# Fitting a minibinder to a GSKIP domain

Leucine, methionine and phenylalanine share this site with charged and polar side chains. A binder has to cover the greasy patches without stranding the polar groups between them. The target is a GSKIP domain-containing protein from Unionidae, and the binder has 94 residues. All structures and binding effects here are computed, and none is measured.

Target sequence: MDDEDNYSLKIEANEIVKEVSYSVNEVKVSEKLPKTKELVYLNICTKENVKLCVELSLQGYRVVSRNYDIIEEKMSESRFFETIYALLDTLSPGYRNTFSEALMMKLQGLQQQRAQKGEEST

Starting binder: SEEKAKRNKEFLQALLEKAAEKLRKALKEAKGDEELSSRIEYELKVAEKASKLLENVDPEDISKDIIDKIYRLVYIEEFLEELVKEAKKKEKKQ

A model of the two together, with the target as the first chain:
């Protein structure tokens, strides 16, 4: 049972949950909808309190409903995004803000560390 | 190595500056579309600020997480350019 032999969209979905959890109100892999190596669903609640069910497949990411654990046929022609990040950037201003702020805080933190290194080495 | 880290930082700086340049062009092409223009302006300011902050950090301290976030930021520029092209197609069709 090597990790390489088990590489799948299930693994990618779990990494997504970890990666975007700070930028949304809730993100989890759906346990009620199909979960295979090539098809996984994510339930996401944005900072705007909008619920989404997102399909992750080999075609990319698309919204399949505005509810958890539901696939709505009227959403069958929704746009595919290449990444979850493009999807969230498009649909959630709160995601945009938290993402950019996280990057800025990390860079500002490094500037402060550089200044402190200069003081400590003297 | 310190030389490799320095070159990686220079590469990231170049990516951010190129993204900002492309966003300025896209902003001109999005004139009249308030929603799209607002998104482009937002991402442009983010790219410019990230580039400025990156100038003052030690190259060796730039983590994989920061690199990944910068790549995501740069990728959004490509996505917004696509949206601008789509918007212009709809205008010509009408």
């Amino acid at each position: 049972m090597d990790d390489e032999d088990n590489y799948s969209l299930k693994i990618e979905a779990n990494e997504i949950v970890k990666e975007v959890s700070y930028s949304v109100n809730e993100v989890k892999v759906s346990e009620k909808l199909p979960k295979t190596k090539e098809l996984v669903y994510l339930n996401i609640c944005t900072k705007e309190n909008v619920k989404l069910c997102v399909e992750l497949s080999l075609q990319g990411y698309r919204v399949v409903s505005r509810n958890y654990d539901i696939i709505e046929e009227k959403m069958s022609e929704s746009r595919f995004f290449e990444t979850i990040y493009a999807l969230l950037d498009t649909l959630s201003p709160g995601y945009r803000n938290t993402f950019s702020e996280a990057l800025m805080m990390k860079l500002q933190g490094l500037q402060q560390q550089r200044a402190q290194k200069g003081e400590e080495s003297t | 190595s310190e030389e490799k880290a320095k070159r990686n930082k220079e590469f990231l700086q170049a990516l951010l500056e190129k993204a900002a340049e492309k966003l300025r062009k896209a902003l001109k092409e999005a004139k009249g579309d308030e929603e799209l223009s607002s998104r482009i302006e937002y991402e442009l300011k983010v790219a410019e600020k990230a580039s400025k902050l990156l100038e003052n950090v030690d190259p060796e301290d730039i983590s994989k997480d920061i690199i990944d976030k910068i790549y995501r930021l740069v990728y959004i520029e490509e996505f917004l350019e696509e949206l601008v092209k789509e918007a212009k197609k709809k205008e010509k069709k009408q």

The binder meets the target mainly through its second and third helices and the loop joining them. Each mutant carries replacements in the binder and is compared with the parent, the best design so far.

## 1. Position 75

Q: What does Tyr75→Ala do?

A: The mutant ranks level with the parent, which stays. Tyr75, on the third helix, hydrogen-bonds to target Glu82, while alanine only grazes target Thr83. That bond appears dispensable.

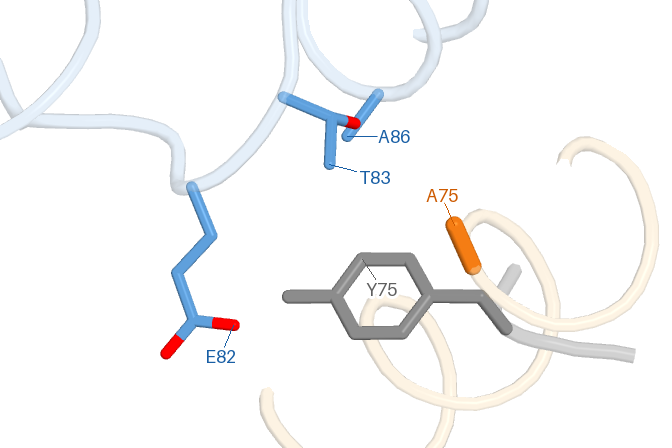
Tyr75→Ala near target Glu82, Thr83 and Ala86, with the old side chain gray, the new one orange and target residues blue. The close-ups each come from a single predicted structure, whose polar contacts are dashed; the text follows the consensus of the predictions, so the two can differ.

## 2. Positions 50 and 61

Q: How does Ala50→Val + Asp61→Ile fare?

A: It ranks about the same and is not kept. On the second helix, valine rests against target Leu103 and Leu107, which alanine hardly reaches. In the loop, isoleucine still touches target Leu110 but gives up the salt bridge to target Lys117. The effects may be small, or may cancel.

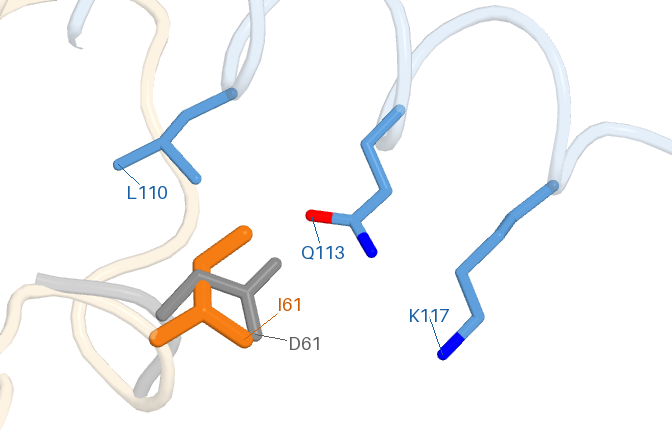
Asp61→Ile with target Leu110, Gln113 and Lys117.

## 3. Positions 55 and 75

Q: What about Glu55→Gly + Tyr75→Arg?

A: By the model, this mutant is far less likely to bind. Position 55 only brushes target Arg114 before and after, and Arg75 loses tyrosine's hydrogen bond to target Glu82. Alanine loses that bond harmlessly, so the cause probably lies elsewhere. Glycine may loosen the second helix, though the pair cannot be separated.

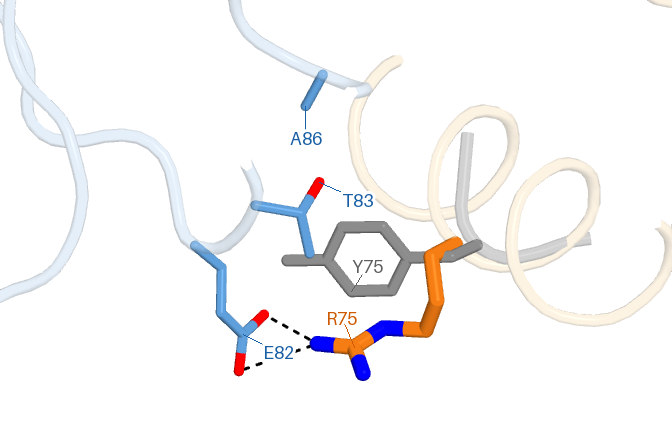
Tyr75→Arg with target Glu82, Thr83 and Ala86.

## 4. Positions 46 and 82

Q: What comes of Val46→Arg + Glu82→Leu?

A: The ranking falls steeply. Val46, on the second helix, lies against target Ser100 and Met104. Arginine hydrogen-bonds to the serine but leaves the methionine, and binder Tyr42 loses its own bond to that serine. Binder Leu82 adds contact with target Thr90. A long, charged side chain may fit poorly at 46, but either replacement could be responsible.

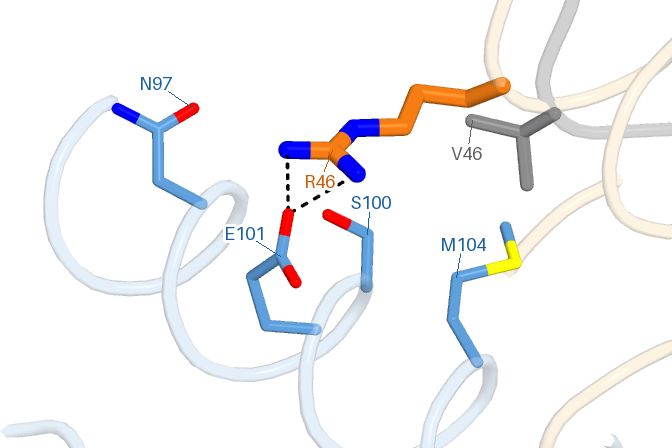
Val46→Arg with target Asn97, Ser100, Glu101 and Met104.

## 5. Position 69

Q: How does Lys69→Leu compare?

A: It ranks lower. On the third helix, both side chains lie against target Phe99, Leu103 and Lys106, so these contacts do not explain the drop. Lysine offers a greasy stem with a charged tip, and the tip may matter near this acid-bearing part of the target.

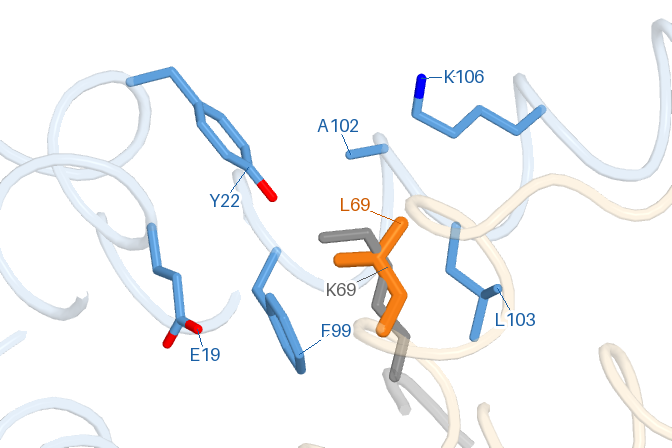
Lys69→Leu with target Glu19, Tyr22, Phe99, Ala102, Leu103 and Lys106.

## 6. Positions 58 and 66

Q: What follows from Asp58→Tyr + Ile66→Ala?

A: Binding becomes less likely, by the model. Tyrosine still leans on target Arg114 but cannot form the loop aspartate's salt bridges to Arg114 and Lys117. On the third helix, alanine keeps target Lys106 but no longer reaches Leu107 and Leu110. Either the lost charge pairing or the lost hydrophobic cover could account for it.

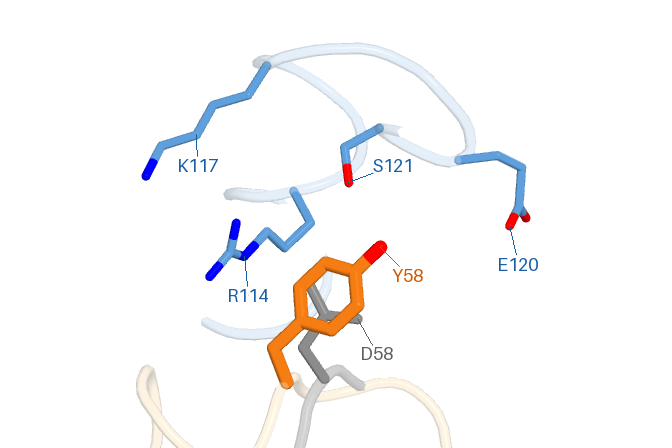
Asp58→Tyr with target Arg114, Lys117, Glu120 and Ser121.

## 7. Position 79

Q: What is the effect of Phe79→His?

A: The mutant ranks below the parent. Histidine, on the third helix, keeps phenylalanine's contact with target Phe81 and adds target Ala86. Farther away, binder Val57 slips off target Gln111. The local contacts give no clear reason for the decline.

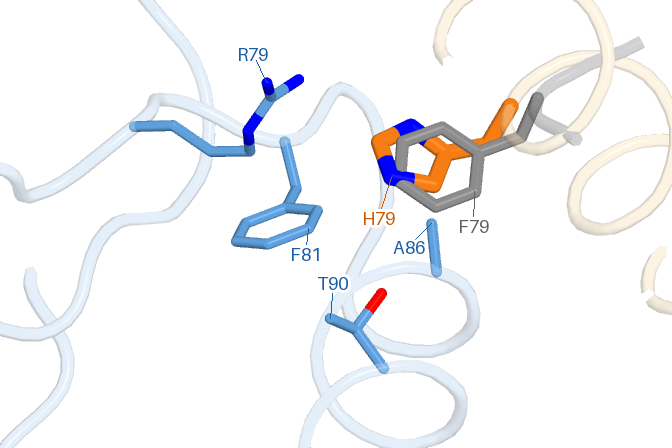
Phe79→His with target Arg79, Phe81, Ala86 and Thr90.

## 8. Positions 62 and 79

Q: Where does Ile62→Trp + Phe79→Gln land?

A: Lower than the parent. Tryptophan in the loop merely skims target Leu110, as isoleucine does. Gln79 finds no lasting partner in place of target Phe81, and binder Glu86 loses its salt bridge to target Arg79. This end of the interface seems to loosen, though neither replacement can be singled out.

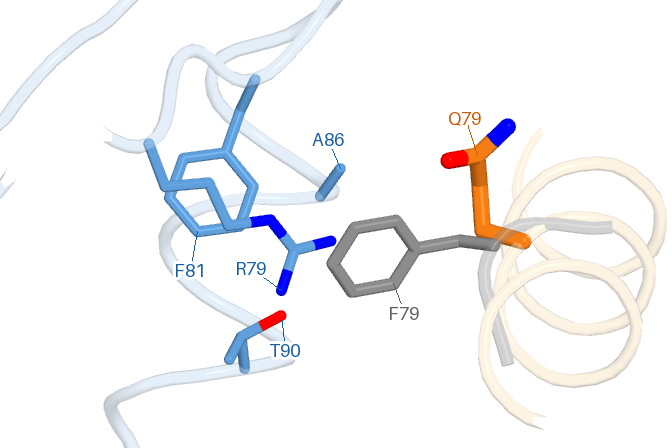
Phe79→Gln with target Arg79, Phe81, Ala86 and Thr90.

## 9. Position 42

Q: What happens with Tyr42→Phe?

A: The mutant is more likely to bind, by the model, and becomes the parent. Tyr42, on the second helix, hydrogen-bonds to target Asn97, Ser100 and the backbone of Arg96. Phenylalanine drops those bonds and simply rests on Arg96 and Ser100. Perhaps the ring does the useful work, while the hydroxyl's bonds fail to repay the cost of shedding water. Binder Arg39 also gains a hydrogen bond to target Thr90, but that appears in lower-ranking mutants too.

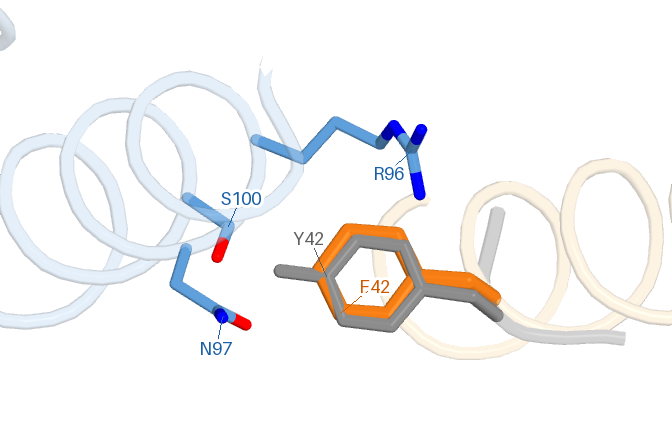
Tyr42→Phe with target Arg96, Asn97 and Ser100.

## 10. Position 42

Q: And Phe42→Pro?

A: It ranks far lower, so phenylalanine stays. Proline makes no stable contact with the target, and binder Arg39 loses its salt bridge to target Asp89. A new bridge from binder Glu43 to target Arg96 does not rescue it. Losing the ring and distorting the helix probably both contribute.

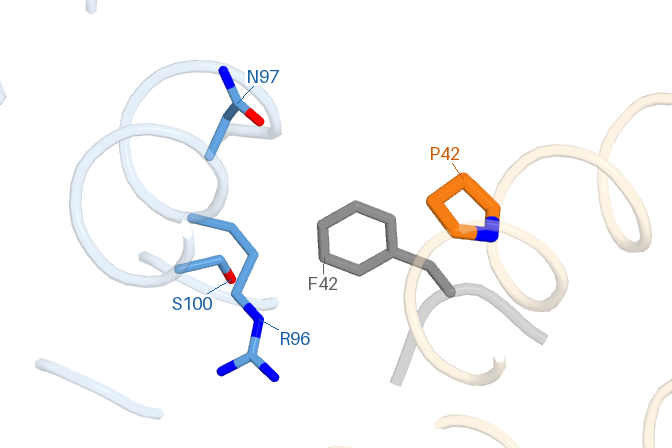
Phe42→Pro with target Arg96, Asn97 and Ser100.

## 11. Position 72

Q: How does Arg72→Lys do?

A: The ranking hardly moves, and the parent stands. From the third helix, either residue forms a salt bridge with target Glu19 and lies along target Tyr85 and Phe99. Arginine's broader tip seems to offer nothing extra.

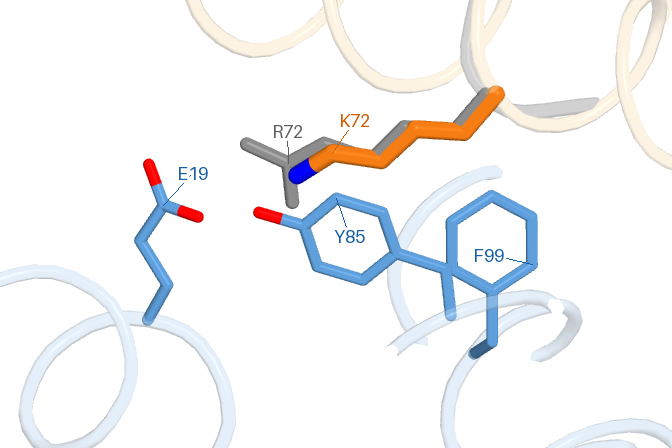
Arg72→Lys with target Glu19, Tyr85 and Phe99.

## 12. Positions 49 and 73

Q: What does Lys49→Tyr + Leu73→Val bring?

A: This mutant is about as likely to bind, by the model, and is set aside. Tyr49, on the second helix, retains target Met104 and adds a hydrogen bond to target Gln108. Val73, on the third, settles against target Phe99, which leucine only grazes here. The added contacts yield no net gain.

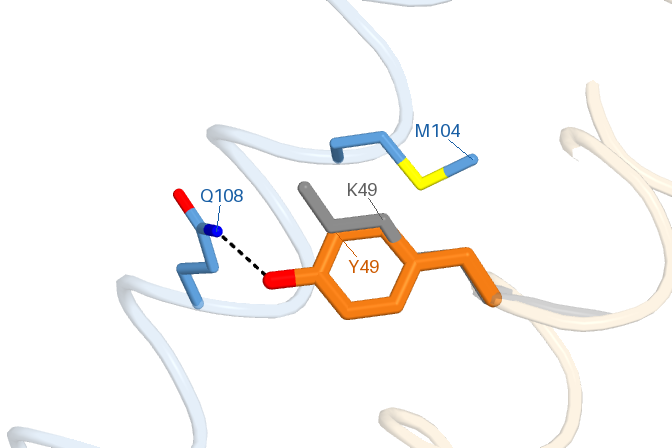
Lys49→Tyr with target Met104 and Gln108.

## 13. Positions 72 and 79

Q: How does Arg72→Gln + Phe79→Gln turn out?

A: It ranks higher, and both replacements join Phe42 in the new parent. Gln72 trades the salt bridge with target Glu19 for a hydrogen bond and keeps target Tyr85 and Phe99. Binder Lys69 now supplies a bridge to Glu19. Gln79 lies on target Phe81 and Ala86, though it loses phenylalanine's contact with target Arg79.

A shorter, neutral residue at 72 may let Lys69 reach the acid. Still, neither glutamine is tested alone, and Gln79 also occurs in the lower-ranking mutant 8, so the credit belongs to the pair.

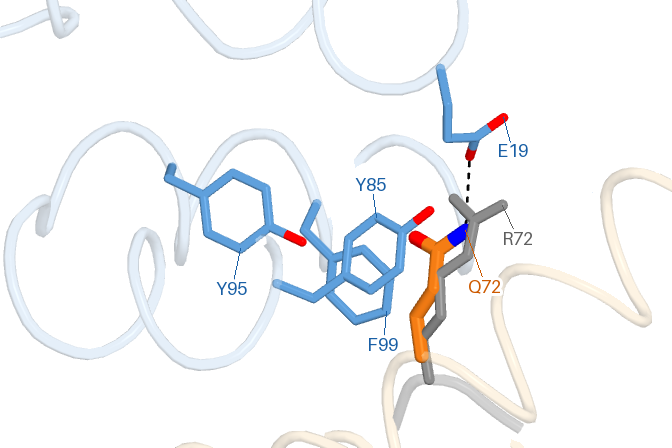
Arg72→Gln with target Glu19, Tyr85, Tyr95 and Phe99.

## 14. Positions 56 and 62

Q: What does Asn56→Arg + Ile62→Tyr change?

A: By the model, binding is much less likely. At the end of the second helix, Arg56 preserves asparagine's contact with target Gln111 and its backbone hydrogen bond to target Arg114. Tyr62 has no persistent target contact. The salt bridges from binder Asp58 to target Lys117 and from binder Lys69 to target Glu19 disappear. Added positive charge near Arg114, or a ring disturbing the loop, could be the cause.

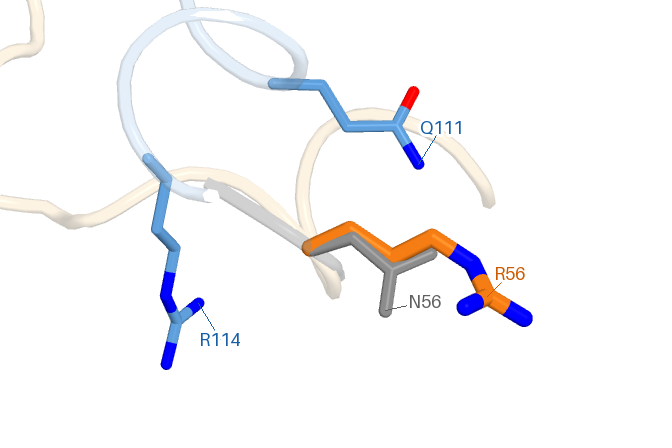
Asn56→Arg with target Gln111 and Arg114.

## 15. Positions 65 and 75

Q: Where does Asp65→Glu + Tyr75→Ala rank?

A: Roughly alongside the parent, which is retained. Glu65, on the third helix, keeps the salt bridge to target Lys106, so either acid seems to serve. Ala75 holds on to target Thr83 and loses Tyr85, again suggesting that the binder's ring here is optional.

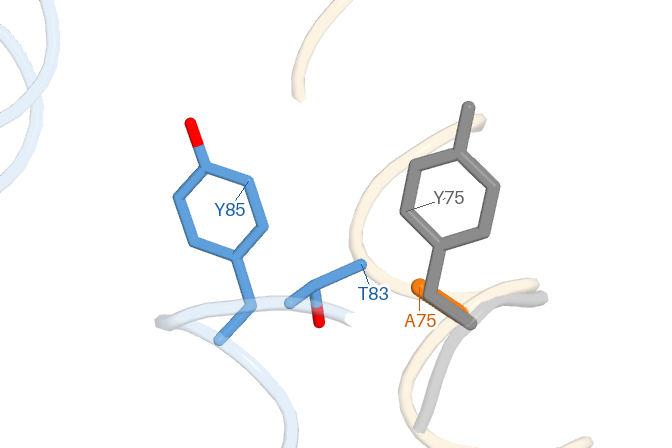
Tyr75→Ala with target Thr83 and Tyr85.

## 16. Positions 49 and 57

Q: What results from Lys49→Asp + Val57→Thr?

A: The rank is essentially unchanged, and neither is carried forward. Asp49 still touches target Met104 despite its reversed charge. In the loop, threonine resembles valine in shape and keeps target Leu110. Both positions appear to tolerate these polar residues.

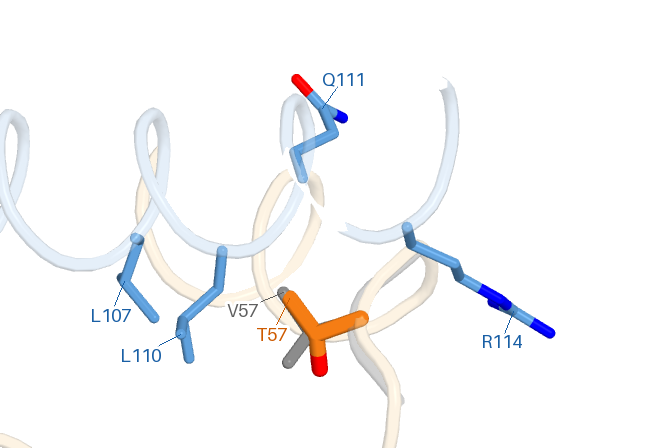
Val57→Thr with target Leu107, Leu110, Gln111 and Arg114.

## 17. Positions 53 and 69

Q: How does Leu53→Phe + Lys69→Phe perform?

A: The mutant ranks lower. Phe53, on the second helix, adds target Met104 and Gln111 to leucine's partners, Leu107 and Gln108. Phe69 adds target Ala102 and Lys106 but forfeits the salt bridge to target Glu19. With mutant 5, this suggests that 69 prefers lysine to a purely greasy residue, although Phe53 may share the blame.

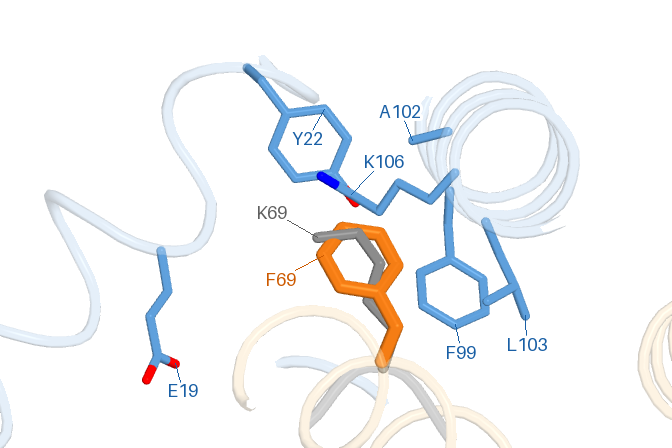
Lys69→Phe with target Glu19, Tyr22, Phe99, Ala102, Leu103 and Lys106.

## 18. Position 50

Q: What does Ala50→Ile do?

A: It drops far down the ranking. Isoleucine presses on target Leu103, Met104 and Leu107, which alanine scarcely meets. Meanwhile, binder Phe42 leaves target Ser100 and binder Arg39 leaves target Thr90. Since valine is tolerated in mutant 2, isoleucine may be just large enough to shift the second helix.

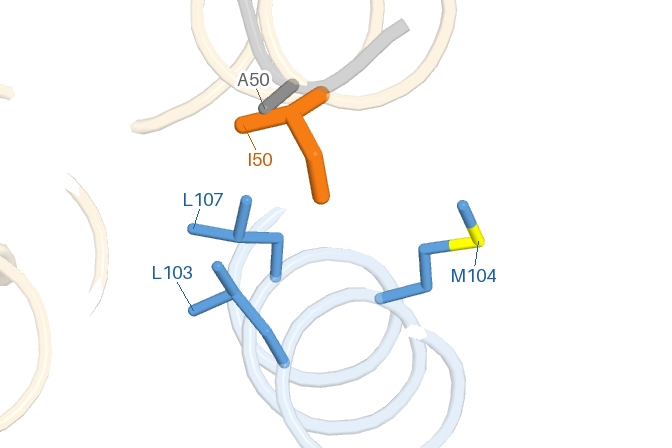
Ala50→Ile with target Leu103, Met104 and Leu107.

## 19. Positions 50 and 73

Q: What about Ala50→Pro + Leu73→Phe?

A: This mutant is far less likely to bind, by the model. Pro50 contacts target Leu103 and Met104, and Phe73 touches target Phe99 as leucine does in this parent. Binder Phe42 loses target Ser100, and binder Lys69 loses its bridge to target Glu19. Proline may bend the helix, though crowding by Phe73 is also possible.

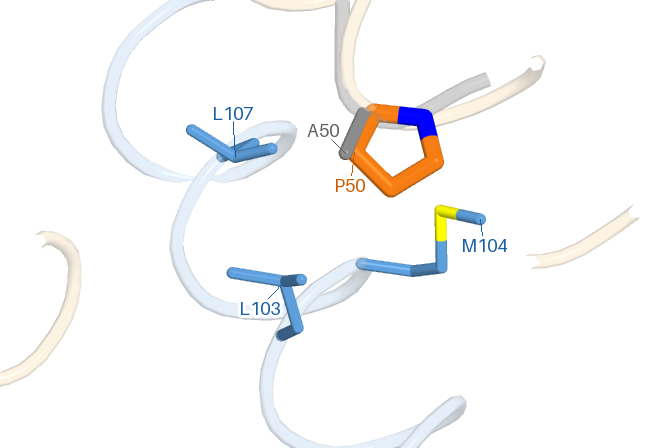
Ala50→Pro with target Leu103, Met104 and Leu107.

## What this target wants

The best design is mutant 13, carrying Tyr42→Phe + Arg72→Gln + Phe79→Gln. It ranks far higher than the start, and its interface is predicted with confidence.

Final binder: SEEKAKRNKEFLQALLEKAAEKLRKALKEAKGDEELSSRIEFELKVAEKASKLLENVDPEDISKDIIDKIYQLVYIEEQLEELVKEAKKKEKKQ

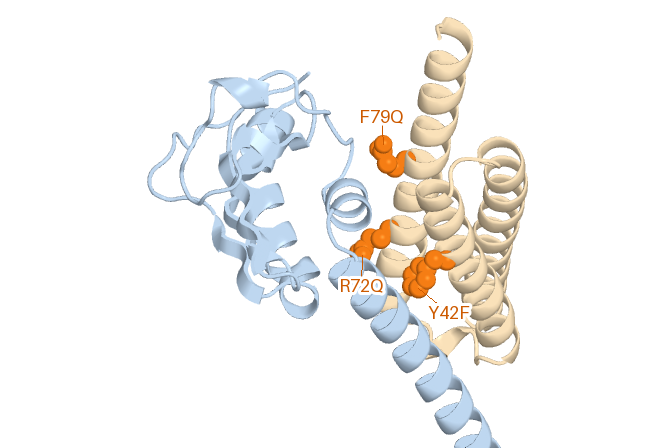
The final complex, with the target pale blue, the binder pale orange and side chains that differ from the start as orange spheres.

The predictions favor phenylalanine at binder position 42, against target Arg96 and Ser100, and a small residue at 50. Binder Val46, Leu53 and Ile66 cover the target's stretch from Met104 to Leu110. They seem worth keeping as moderate-sized hydrophobic residues, though each is replaced only as part of a pair.

Around target Glu19, Tyr85 and Phe99, the predictions favor polar tips on carbon stems: binder Lys69 and Gln72, the latter together with Gln79 beside target Phe81. The best design also keeps binder acids at 58 and 65, facing target Arg114, Lys117 and Lys106, and binder Arg39 opposite target Asp89. Binder positions 49, 57 and 75 allow some variation.

The predictions disfavor proline in the second helix, isoleucine at 50 and purely hydrophobic residues at 69. On the less certain evidence of pairs, they also disfavor glycine at 55, arginine at 46 or 56 and large rings at 62. At this site, added contacts alone are a poor guide to predicted binding.